Scientist: The target is a methyltransferase FkbM domain-containing protein from Chryseobacterium, possibly just one domain of it: MKIDVEGYEAVVILGNKEIILKNRPVIFSEYDRQWISEEGSYTPDDLFNFFNDNKFEIYSRVHNKVIQKSDFPNVFQDNWIIKPINVELN

The starting antibody Fv, numbered sequentially along each chain, is: VH: EVQLVESGGGLVQPGGSLRLSCAASGLTFDDSSMRWVRQAPGKGLEWVSLISRVGVPYYADSVKGRFIISRHNSKNILYLQMNSLRAEDTAVYFCARFVYRQKKIVWGQGTAVTVSA VL: DIQLTQSPSFLSASVGDRVTITCRASQGIQILLAWYQQKPGRAPKLLIYAASNLQSGVPSRFSGSGSGTVFTLTISSLQPEDFATYYCQQTIKFPRTFGQGTKLEIK

Colleague: Every structure and binding effect we discuss is a computational prediction, not a measurement.

Scientist: The first round is heavy D30G with light I31K. Would you keep the pair or drop it?

Colleague: Either way; predicted binding doesn't shift, so the start remains the baseline. Heavy 30, in CDR-H1, makes no lasting contact as aspartate or glycine. Light 31, in CDR-L1, rests against target F76 in both forms, presumably because lysine's hydrocarbon stem can stand in for isoleucine.

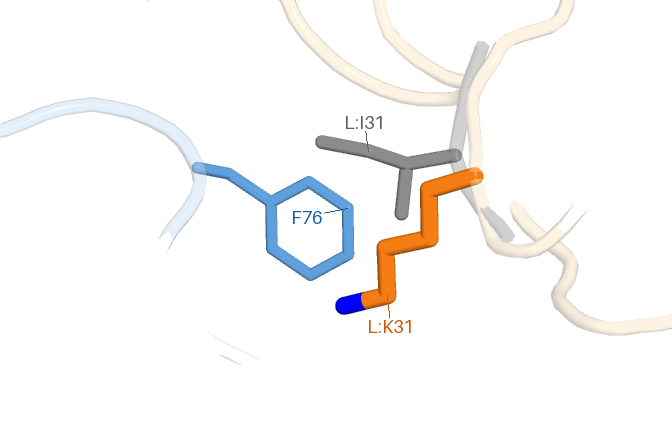
Light I31K beside target F76, with the old side chain gray, the new one orange and target residues blue. Each close-up shows one of several predicted models, with close polar atoms joined by dashes; the text follows the consensus of the predictions, so the two can differ.

Scientist: How does heavy V56I rank against the baseline?

Colleague: Level with it in predicted binding, so valine stays. The longer isoleucine reaches from CDR-H2 to target S41, which valine doesn't reliably touch, but brushing a small polar residue seems to add little.

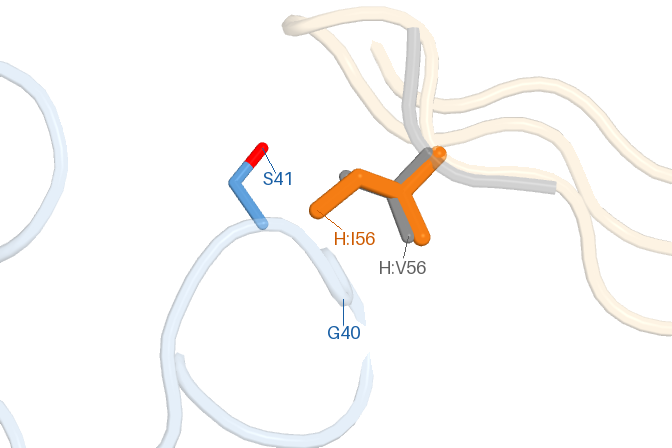
Heavy V56I with target G40 and S41.

Scientist: What does heavy R53T do to the strength of the complex?

Colleague: Nothing notable in the model, and it isn't carried forward. This CDR-H2 arginine lies against target Y8 and V11, while its backbone hydrogen-bonds to target E39. Threonine gives up V11, keeps the rest and adds a hydrogen bond to E39, perhaps an even trade.

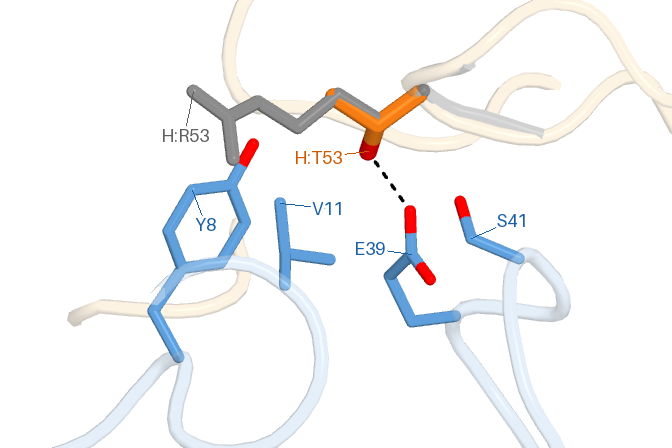
Heavy R53T with target Y8, V11, E39 and S41.

Scientist: Would you keep heavy V54L with light F94Y?

Colleague: Keep them; predicted binding improves greatly, and this becomes the baseline. In CDR-H2, leucine preserves valine's packing and backbone hydrogen bond with target S41 and extends to target Y42. In CDR-L3, phenylalanine merely lies against target G40, whereas tyrosine hydrogen-bonds to the backbone of target S37 and E38. Those residues sit near the end of a helix, where free carbonyls can accept a bond from a hydroxyl. Nearby, light R96 gains a salt bridge to E38. Since the edits arrive together, neither can claim the credit alone.

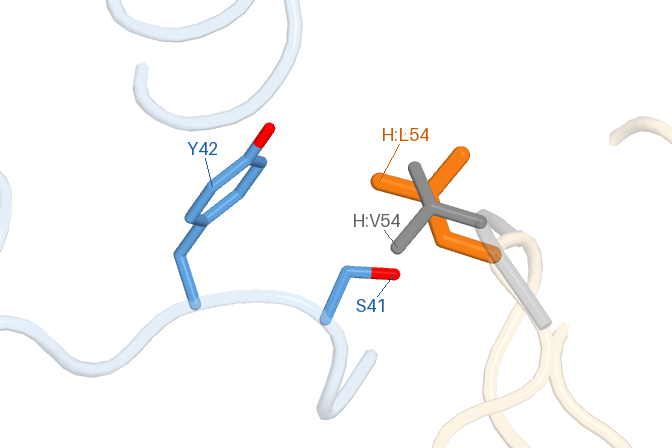
Heavy V54L with target S41 and Y42.

Scientist: Where does heavy S33F with light Y49N rank?

Colleague: Far below the baseline in predicted binding, and the antibody has no reliable placement on the target. Heavy S33, in CDR-H1, normally bonds to the backbone of target E38 and nestles against E39, where phenylalanine may be too bulky. Light Y49, in the framework, covers target Q34 and W35, which a small asparagine would probably do poorly. Either edit or both could be responsible.

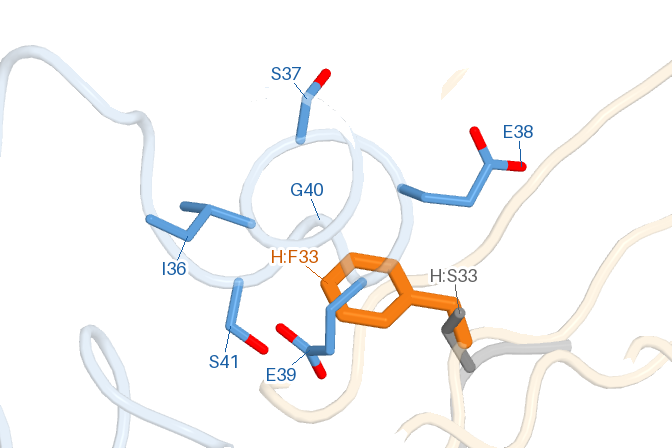
Heavy S33F laid onto the earlier design's pose, with target I36 through S41.

Scientist: What does light Y94L do to the complex?

Colleague: It's predicted to weaken it sharply, so tyrosine stays. Leucine only grazes target G40, and the backbone bonds to target S37 and E38 vanish. Light R96 also loses its hydrogen bond to S37. I infer that the position needs tyrosine's reach and hydroxyl, though this edit removes the ring as well.

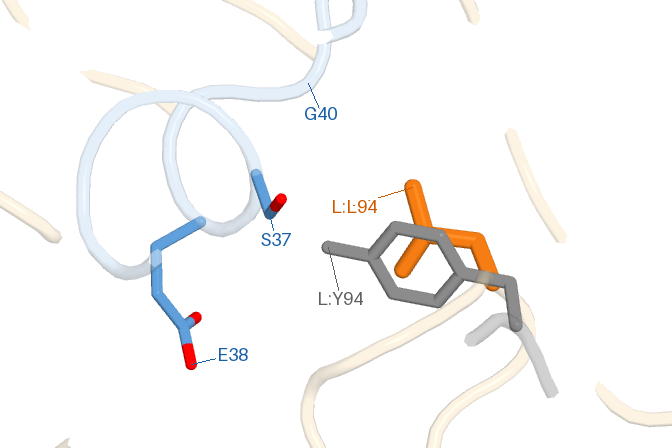
Light Y94L with target S37, E38 and G40.

Scientist: Keep or drop light T91S?

Colleague: Drop it; modelled binding suffers badly. This CDR-L3 threonine both hydrogen-bonds to target Q34 and packs against it. Serine keeps the bond and adds one to target E38, but loses the packing, while heavy R35 and Y58 lose their packing against target E38 and G40. Threonine's methyl group may help seat the antibody in a way extra polar contacts can't replace.

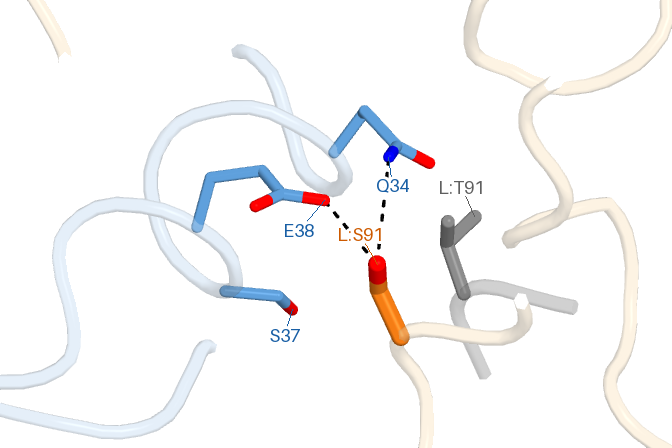
Light T91S with target Q34, S37 and E38.

Scientist: How does heavy S52N compare with the baseline?

Colleague: Its predicted binding ranks far below. Serine, in CDR-H2, fits against target G40 and S41 and hydrogen-bonds to S41. Asparagine still touches both but bonds to the G40 backbone instead, and the backbone bonds from heavy R53 to target E39 and heavy L54 to target S41 disappear. The larger side chain probably nudges the two loops out of alignment.

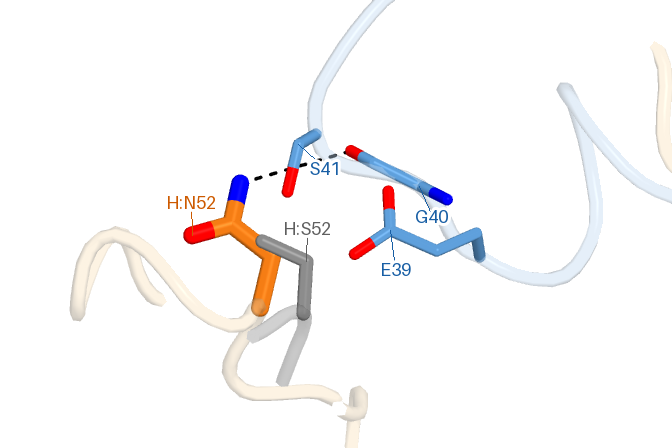
Heavy S52N with target E39, G40 and S41.

Scientist: What does light L32N do to binding strength?

Colleague: Nothing notable is predicted, and leucine stays. It sits in CDR-L1 against target Q34, whereas asparagine only skims target R33. That contact appears dispensable.

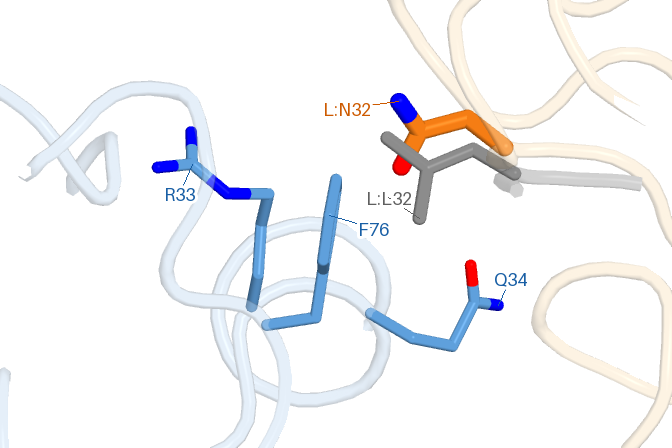
Light L32N with target R33, Q34 and F76.

Scientist: Would you keep heavy R35N?

Colleague: Drop it; computed binding suffers severely, with no dependable bound arrangement. This CDR-H1 arginine forms a salt bridge with target E38, packs against it and hydrogen-bonds to its backbone. Asparagine is short and neutral, so it likely can't serve that glutamate in the same way.

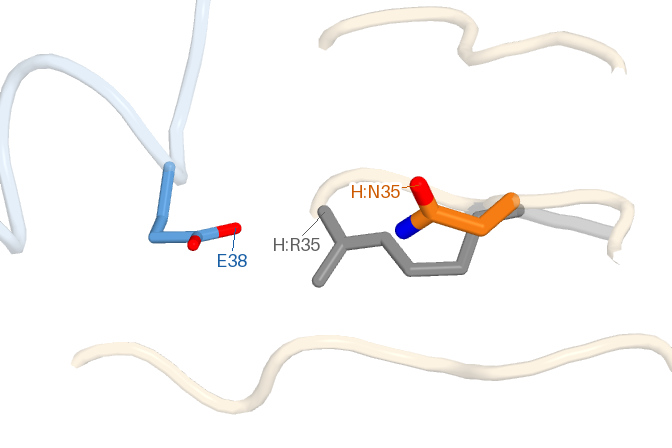
Heavy R35N with target E38.

Scientist: Where does heavy F98L rank?

Colleague: Above the baseline, with a clear predicted gain in binding, so it becomes the new baseline. Both residues pack from CDR-H3 against target W35, E38 and E39, and the only other difference is a lost hydrogen bond from light N53 to target Q77. The contacts don't explain the gain. A smaller, flexible hydrophobe may simply fit this stretch of helix more comfortably.

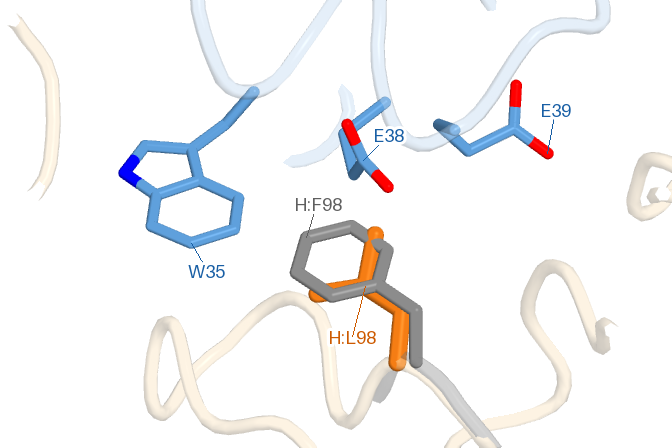
Heavy F98L with target W35, E38 and E39.

Scientist: What does heavy R53S do to the complex?

Colleague: Nothing notable to its predicted strength, so arginine remains. Serine loses the packing on target Y8, keeps the backbone bond to target E39 and adds another hydrogen bond to it. Together with threonine's result, that suggests the backbone matters more here than the long, charged side chain.

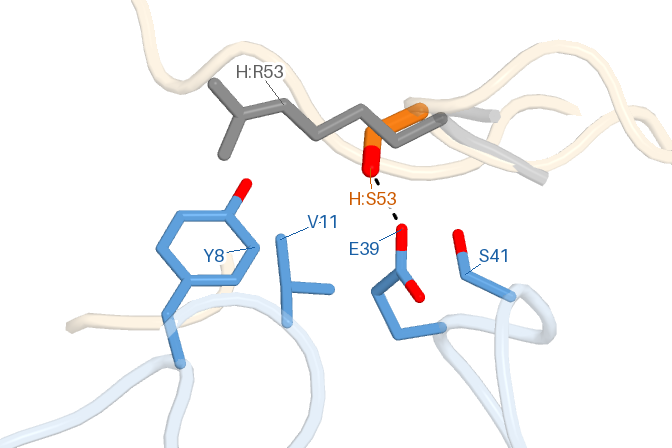
Heavy R53S with target Y8, V11, E39 and S41.

Scientist: Keep or drop heavy R35S?

Colleague: Drop it; predicted binding falls steeply, and again the model finds no trustworthy placement. Like asparagine, serine lacks the length and charge behind arginine's hold on target E38. These edits can't tell us which property matters more.

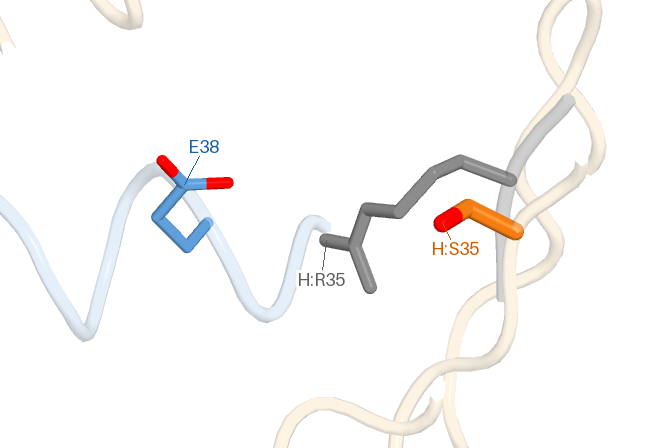
Heavy R35S with target E38.

Scientist: How does light T91S rank now that the baseline carries heavy L98?

Colleague: Far below in predicted binding, so threonine stays. This time serine leaves target Q34 entirely for E38, and light R96 loses its salt bridge to E38. In both backgrounds serine gives up the Q34 packing and bonds to E38, which suggests threonine's branch keeps the hydroxyl suitably aimed.

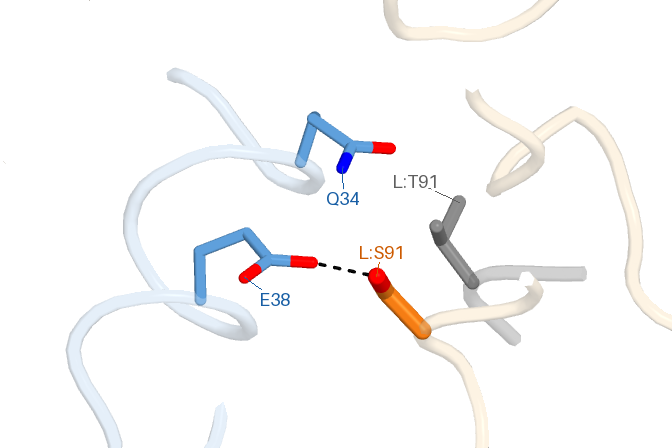
Light T91S with target Q34 and E38.

Scientist: What does heavy R101S do to binding strength?

Colleague: Nothing notable in the prediction, and the baseline stands. Arginine reaches from CDR-H3 to target Y8, while serine has no persistent contact. Other heavy residues also cover Y8, which may make this one redundant.

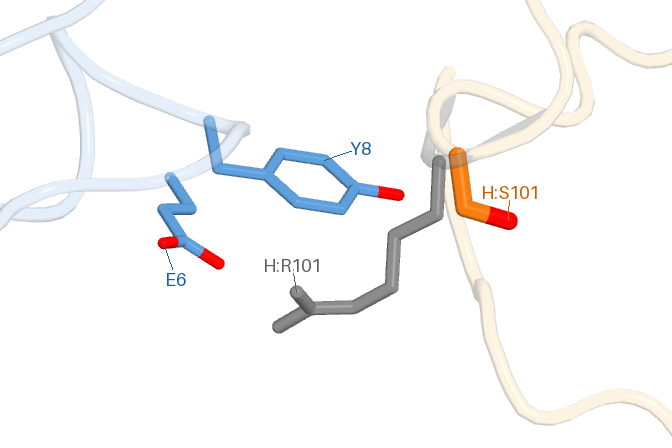
Heavy R101S with target E6 and Y8.

Scientist: Which design comes out best overall?

Colleague: The one with heavy V54L/F98L and light F94Y. It has a confidently modelled interface and is predicted to bind far better than the start: VH: EVQLVESGGGLVQPGGSLRLSCAASGLTFDDSSMRWVRQAPGKGLEWVSLISRLGVPYYADSVKGRFIISRHNSKNILYLQMNSLRAEDTAVYFCARLVYRQKKIVWGQGTAVTVSA VL: DIQLTQSPSFLSASVGDRVTITCRASQGIQILLAWYQQKPGRAPKLLIYAASNLQSGVPSRFSGSGSGTVFTLTISSLQPEDFATYYCQQTIKYPRTFGQGTKLEIK

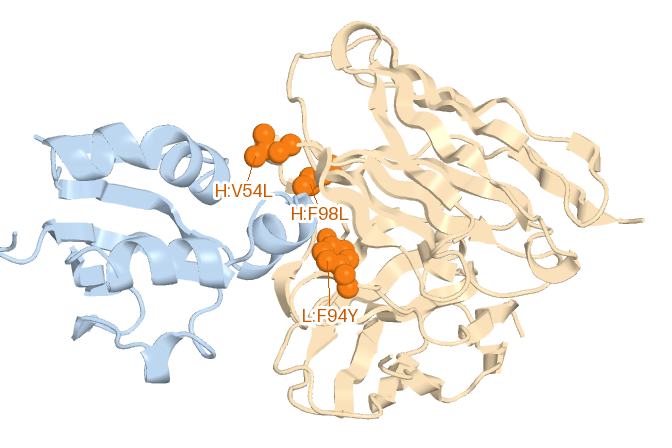
The whole final complex, with the target pale blue, the binder pale orange and side chains that differ from the start as orange spheres.

Scientist: So what does this target want from a binder?

Colleague: The predictions favor a close fit along target Q34 through Y42, a helix and the loop after it, centered on E38. They favor a long, positive arginine at heavy 35 for that glutamate, supported by light R96. They also favor tyrosine at light 94 for the helix-end backbone, threonine at light 91 for Q34, and a small serine at heavy 52 so CDR-H2 can keep its backbone bonds. Leucine is preferred to phenylalanine at heavy 98, and leucine at heavy 54 reaches Y42, though its own contribution isn't isolated. Heavy Y100 spans target Y8, W35 and E39, but no edit tests it.

Heavy 53, 56 and 101 and light 32 tolerate the changes tried, as do heavy 30 and light 31 together. The predictions argue against short, neutral residues at heavy 35, asparagine at heavy 52, serine at light 91, leucine at light 94, and combining a bulky heavy 33 with the loss of light Y49.